# Fitting a nanobody to a plant GCK domain

How do you bind a surface where greasy side chains lie among charged ones? A binder has to cover the nonpolar patches without stranding a charge away from water or a partner. That is the problem posed by a mostly helical site on our target, a GCK domain-containing protein from Lithospermum erythrorhizon.

Here is the target: MKTTVNFSVWNKLKLIAEDERERKIETKVAVFKFMRDGKCSEEFNEVHKCVTQFQHNDELRKSKCSDAYLALTKCCLTHKDYYWPILLKDKRASDDFFEQLVIKHKKEREQFLQDLKRN

And here is the starting nanobody: QVQLVESGGGLVQAGGSLKVSCAASGRTVRDYILAWFRQAPGKEREFVSGINGNGRALYADSVKGRFTISRDNTKNTVSLQMDSLKPEDTAVYYCAAIRLYFTSDFELVFEKYWGQGTQVTVSS

A model of the two together, with the target as the first chain:
């Protein structure tokens, strides 16, 4: 018998934590793609550029990127028919939308590969 | 929690001017975009103007050149000076405090607080 209870529990906890981290990353990528696919893509790209430039200083990033955030905010509120999922006051509801979007994209990819197999 | 109270609405003739103001309480709103939206009967609430903590202002095309937004971070207030008013400007005007931004980990944060609104009526 080579099982140790503490070692097995440790490995399960590590796998669970890694899976949750990967799901969070996938959700963030889905949000990023969603923002770039909409009419406010240019405003989003300007925010992304600014945030990246000042990523090591939270207070400087807030002040230096404020104009870009203003433009993005105006654009998203003007196009609520598309951007409503990021404008939800309940953050859990917004997260749920993008988690379902990830699931949908995975199903679409699987269906596309099955269609290629037929041909 | 942020509470917003508008004031200064009223009845004015076309071509006239009016100033609406909004006072924020509950917490400082220095890091928020302070904005005005309006809603005419039977229409959706629309963005009118916004101003960030740096004093940068944006305007909807329909009001650009006629409306001026300003803020006083010391008094936690935002004002909208409305000149050359048209009957089409008739609406309930809402003050808003908004933060939409990405964290360094690219998590999207959205916060929005509304006032109760103030009626602006422009007679022809």

Every structure here is predicted and every binding outcome is inferred from those predictions, with nothing measured. Numbering runs sequentially along each chain and follows no antibody scheme.

At the start, the binder's CDR2 lies against target S66, D67, L70 and K74, while CDR3 reaches target residues including F44, V47, Y69 and L87. All substitutions are in the binder. Each mutant is made from, and compared with, the best design so far, which I call the reference.

1. We begin with I to S at position 98 and Y to I at position 101, both in CDR3. I98 grazes target T73 and L77, and Y101 rests on target Y69. This mutant is predicted to leave the binder far less able to bind. No reliable pose emerges, so we cannot say whether a more polar 98 or the lost ring at 101 is responsible. The start remains the reference.

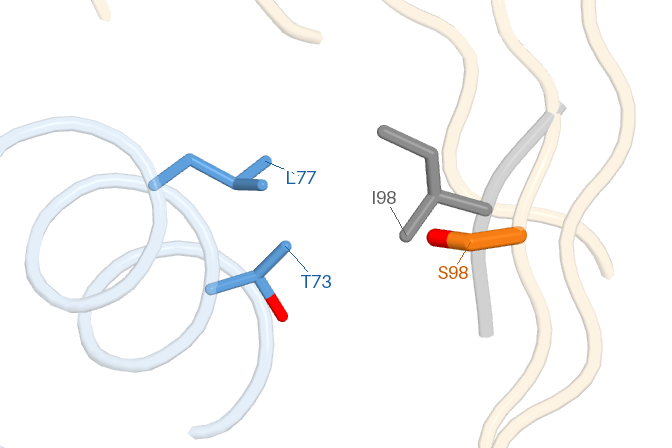
I to S at position 98, overlaid on the reference pose near target T73 and L77, with the old side chain gray, the new one orange and target residues blue. Throughout, dashed lines are the polar contacts of just the one model drawn; some don't hold up in repeat predictions, and the text doesn't count them.

2. Next come I to K at position 33, in CDR1, and N to P at position 52, in CDR2. I33 lies against target L70 and T73, while N52 hydrogen-bonds to target S66 and D67. With these on the binder, predicted binding is far below the reference. The mutant has no dependable placement. Lysine may bury a charge, and proline cannot donate asparagine's hydrogen bonds, so either could be the cause.

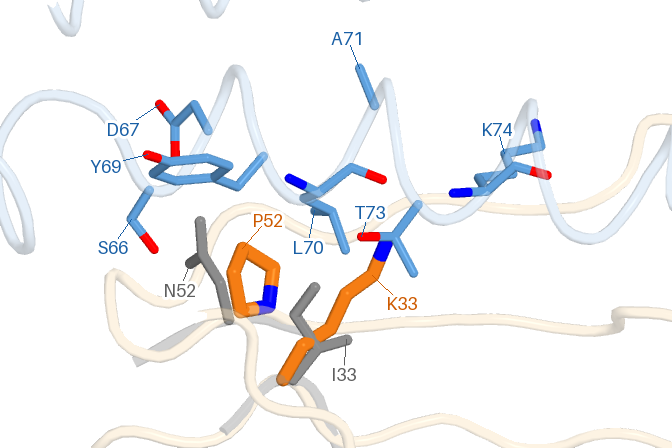
N to P at position 52 and I to K at position 33, overlaid on the reference pose near target S66, D67, L70 and T73.

3. Now take R to G at position 56, in CDR2, and E to D at position 107, in CDR3. R56 leans on target D67 and L70, and E107 forms a salt bridge with target K91. What happens to modelled binding is that it falls sharply. G56 hardly reaches its neighbours, D107 pairs with target K28 instead, and binder I98 settles onto target T73. Lost packing at 56 is a plausible cause, though it is not isolated.

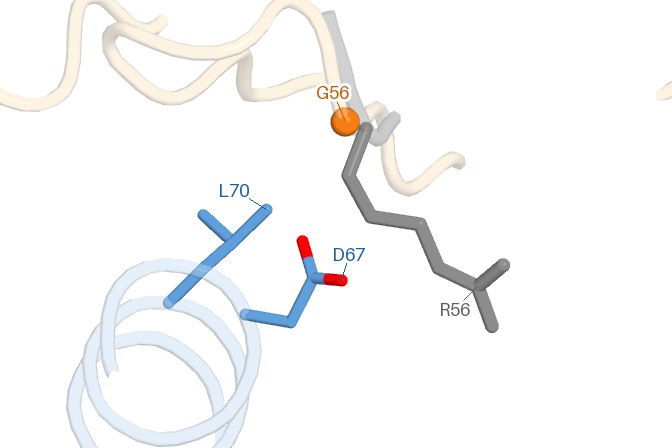
R to G at position 56, beside target D67 and L70.

4. Here is E to K at position 107 alone, reversing the charge that pairs with target K91. The change is predicted to be about neutral for binding. K107 makes a salt bridge with target D95, and binder F106 gains contact with target K28. With both charges available nearby, one pairing apparently replaces the other. The reference keeps its glutamate.

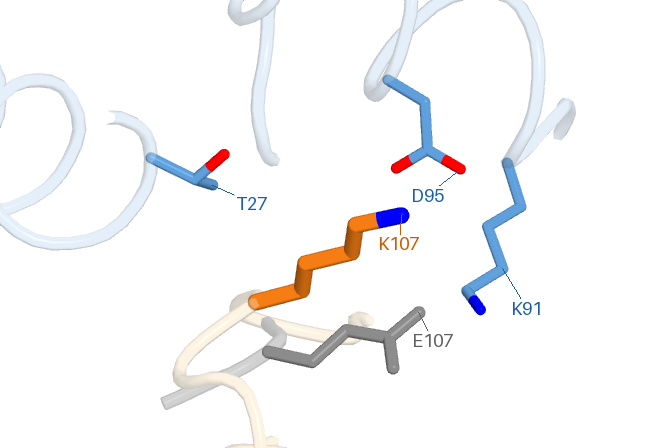
E to K at position 107, with target T27, K91 and D95.

5. Another charge reversal is K to E at position 112, where the CDR3 lysine just brushes target K89. Introduced into the binder, it gives a predicted affinity that is improved. E112 also only brushes that lysine, so direct contacts do not explain the gain. Longer-range repulsion may have become attraction. This mutant becomes the reference.

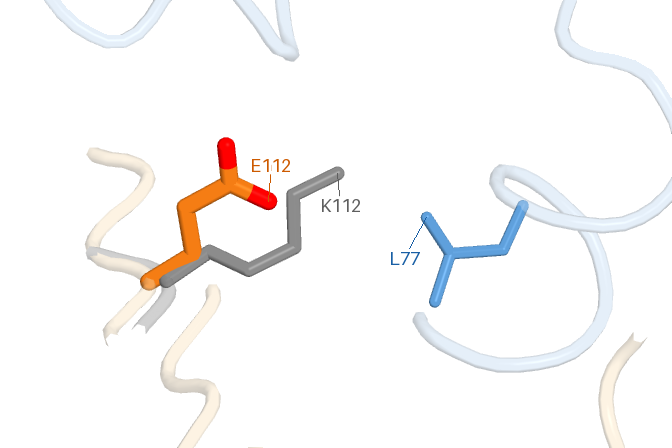
K to E at position 112, with target L77.

6. F to Y at position 106 adds a hydroxyl to a CDR3 ring that sits against target H48. This mutant is expected to bind about as well as the reference. Y106 contacts target V51 and hydrogen-bonds to target Q55. The new bond may only repay the cost of taking the hydroxyl out of water. We stay with phenylalanine.

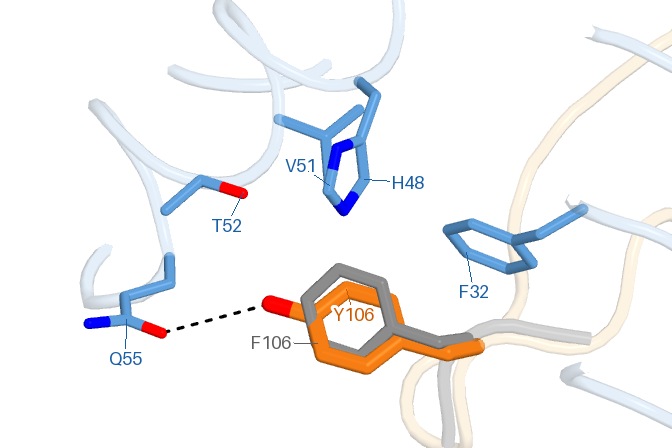
F to Y at position 106, among target F32, H48, V51 and Q55.

7. Now we pair I to Y at position 98 with F to L at position 110. I98 skims target T73 and L77, and F110, also in CDR3, covers target L87. With this pair, computed binding is far down against the reference. No trustworthy pose is found. Tyrosine could crowd position 98, or leucine could cover too little at 110.

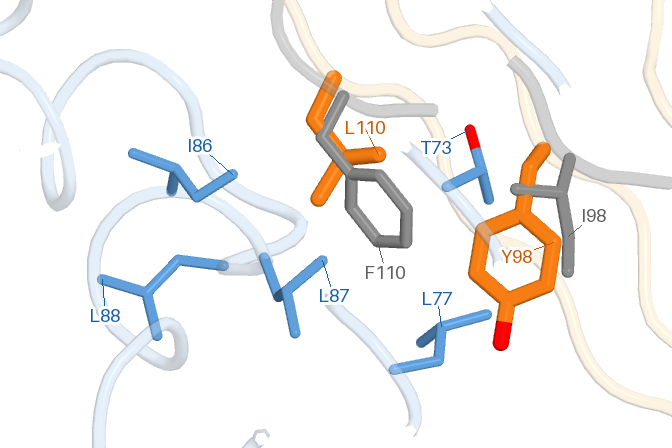
F to L at position 110 and I to Y at position 98, near target T73, L77 and L87.

8. What about F to Y at position 110 alone, on that same ring over target L87? What happens to predicted binding is that it goes up. Y110 keeps the contact, while binder L100 loses one with target I86, so the contacts offer no clear explanation. Perhaps the hydroxyl suits a partly exposed spot beside the target's loop. Y110 joins E112 in the reference.

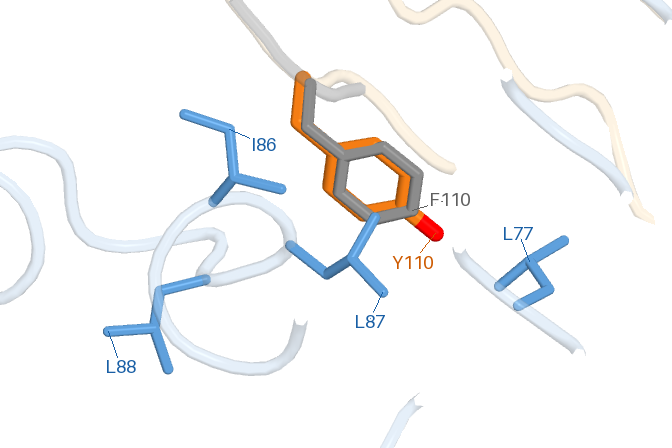
F to Y at position 110, with target L77, I86, L87 and L88.

9. This mutant has R to D at position 56 and L to R at position 100. R56 lies along target D67 and L70, and L100, in CDR3, touches target L72. The change is predicted to hurt binding badly. Without a credible pose we can only infer why: aspartate would face an acidic residue, and arginine would bring charge into a largely nonpolar patch.

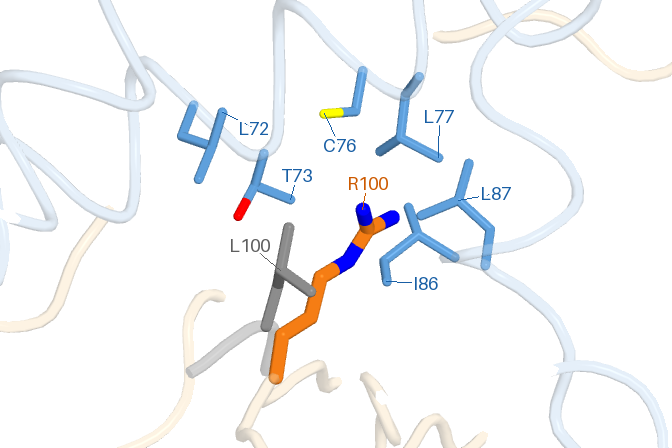
L to R at position 100, overlaid on the reference pose near target L72, T73, C76 and I86.

10. Y to N at position 59 alters a CDR2 residue whose backbone hydrogen-bonds to target K74. Introduced into the binder, it leaves the modelled affinity roughly conserved. The bond survives, as a backbone bond can, which suggests the ring is dispensable. Elsewhere, binder L100 gains contact with target I86 as binder L108 loses it. The reference is unchanged.

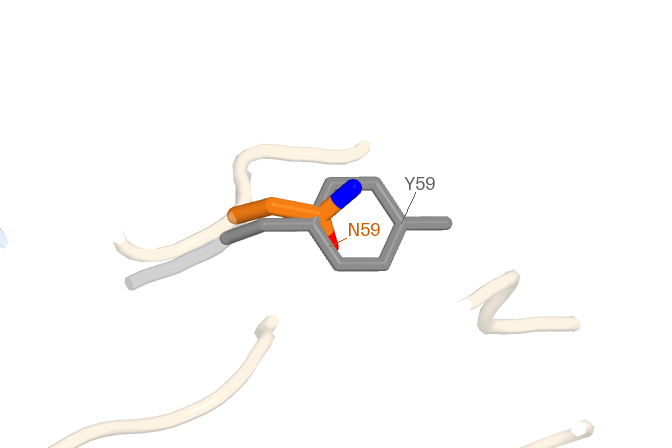
Y to N at position 59, with no target residue near enough to draw.

11. We return to the ring on target L87 with Y to D at position 110. This mutant is predicted to be much less able to bind. It cannot be placed with any certainty. A short, charged side chain is probably a poor substitute for an aromatic face against leucine.

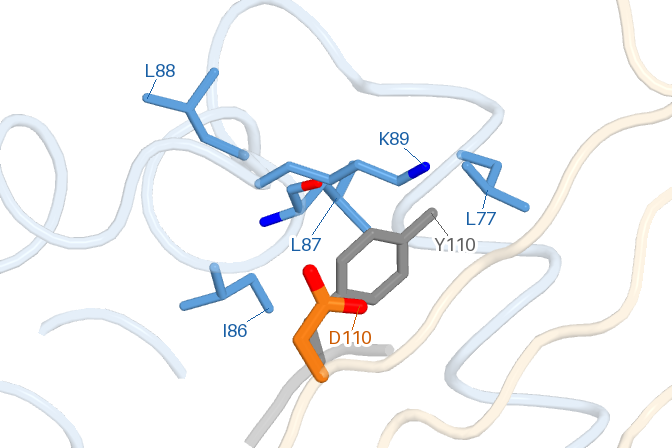
Y to D at position 110, near target I86, L87, L88 and K89.

12. Y to W at position 101 enlarges the ring that meets target Y69. With tryptophan on the binder, computed binding is essentially flat against the reference. W101 meets the same tyrosine, and its extra surface seems to find nothing more to do. It is not carried forward.

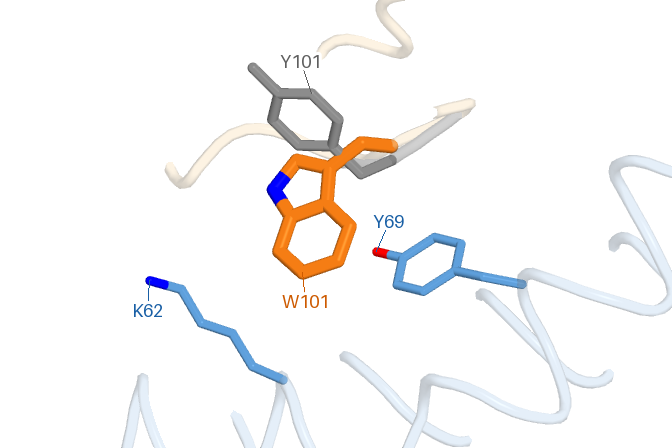
Y to W at position 101, with target K62 and Y69.

13. Now two neighbours change, Y to R at position 101 and F to L at position 102. Y101 rests on target Y69, and F102 sits among target F32, F44, V47 and V51. What happens to expected binding is that it rises. R101 still lies against target Y69, and L102 keeps a backbone hydrogen bond to that residue while trading target F44 for H48. Binder S104 gains packing and a backbone hydrogen bond with target Q55, and binder L100 regains target I86. A smaller residue at 102 may let the loop seat better, but neither substitution can take sole credit. Both enter the reference.

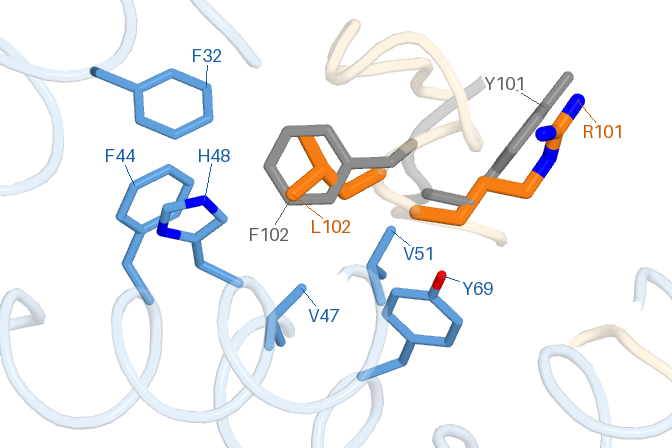
F to L at position 102 and Y to R at position 101, among target F32, F44, V47, H48, V51 and Y69.

14. Next are D to E at position 31, in CDR1, and R to Y at position 56. D31 scarcely reaches target K62, while R56 covers target D67 and L70. The change is modelled as about neutral for binding. E31 forms a salt bridge with that lysine, and Y56 keeps both of arginine's partners. Binder L58 and L100 gain contacts, while binder N52 loses target L70. An exposed salt bridge may be worth little, or gains and losses may cancel. Neither substitution is kept.

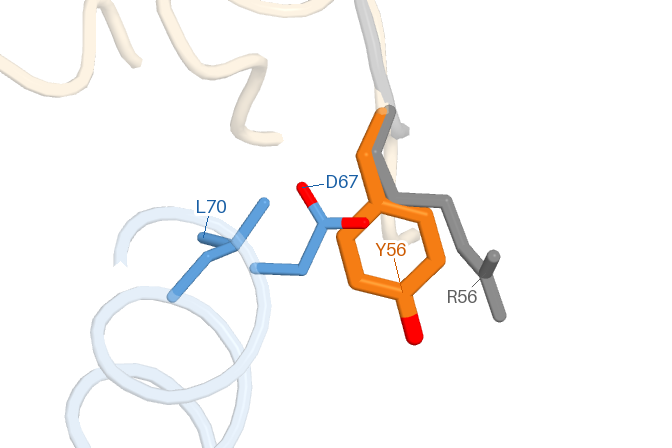
R to Y at position 56, beside target D67 and L70.

15. Y to R at position 110 swaps the ring over target L87 for a long, positive side chain. Introduced into the binder, it gives a predicted affinity that is severely compromised. R110 still touches that leucine and hydrogen-bonds to the backbone of target I86, L88 and K89, but the pose shifts. Despite other new contacts, binder N52 loses its bonds to target S66, and binder F47 leaves target K74. The local gains seem to come at the expense of the wider fit.

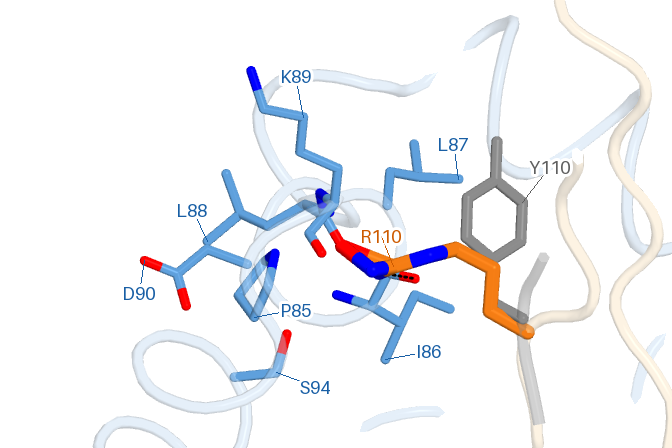
Y to R at position 110, near target I86, L87, L88 and K89.

16. N to K at position 52 replaces the amide that bonds to target S66 and D67 and touches target L70. This mutant is expected to leave the binder far less able to bind. No convincing pose results. Although an aspartate is nearby, lysine is probably too long for this spot and cannot reproduce the amide's hydrogen bonds.

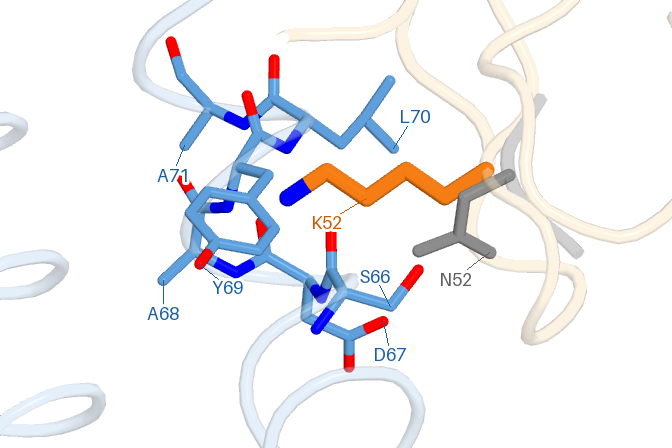
N to K at position 52, overlaid on the reference pose near target S66, D67 and L70.

17. Consider I to V at position 51 with L to W at position 102. I51, in CDR2, makes no persistent target contact, while L102 nestles among target F32, V47, H48 and V51. With this pair, predicted binding is down against the reference. V51 likewise has no lasting contact, W102 lies against target F32 and F44, and binder S104 and F106 lose target Q55 and F32 respectively. The bulky ring may unseat the loop, though an indirect effect of valine remains possible.

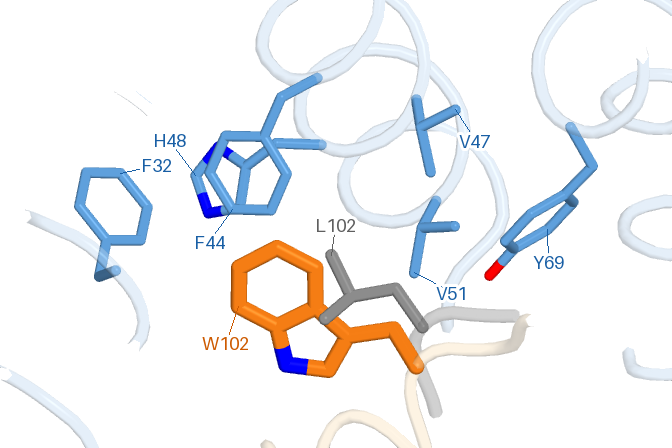
L to W at position 102, among target F32, F44, V47, H48 and V51.

The best design overall is therefore mutant 13, which carries R101, L102, Y110 and E112. Its interface is modelled with confidence, and it is predicted to bind far better than the start.

Here is its sequence: QVQLVESGGGLVQAGGSLKVSCAASGRTVRDYILAWFRQAPGKEREFVSGINGNGRALYADSVKGRFTISRDNTKNTVSLQMDSLKPEDTAVYYCAAIRLRLTSDFELVYEEYWGQGTQVTVSS

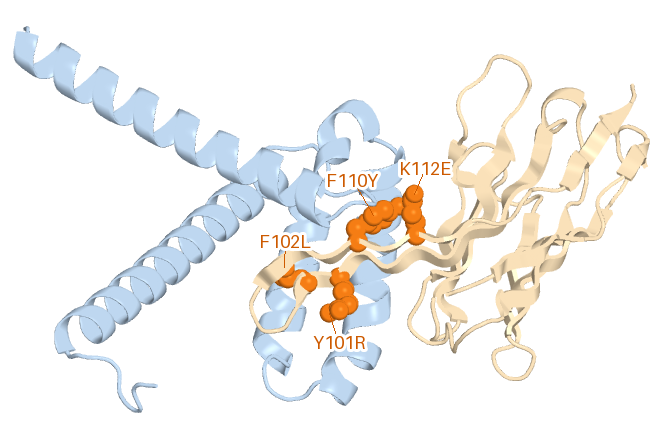
The whole final complex, with the target pale blue, the binder pale orange and the side chains that differ from the start as orange spheres.

So what does this target want? The predictions favor a nonpolar CDR3 core, with binder L100, L102, F106 and L108 covering the target's hydrophobic side chains. Leucine looks preferable to larger rings at 102, although that position never changes alone. At 110 they favor an aromatic ring on target L87, with tyrosine ahead of phenylalanine, and at 112 they favor glutamate over lysine. Across the interface, they favor keeping binder N52 for its hydrogen bonds to target S66 and D67. Less certainly, they favor a nonpolar residue at 33 and a side chain at 56 large enough to cover target L70.

Binder positions 59, 101 and 107 allow some variety, and 106 accepts tyrosine. The predictions argue against either charge at 110 and lysine at 52, and, from paired substitutions only, against positive charge at 33 or 100, glycine or aspartate at 56, and serine or tyrosine at 98. They also give little reason to chase an extra hydrogen bond or salt bridge for its own sake, least of all when it moves the rest of the binder.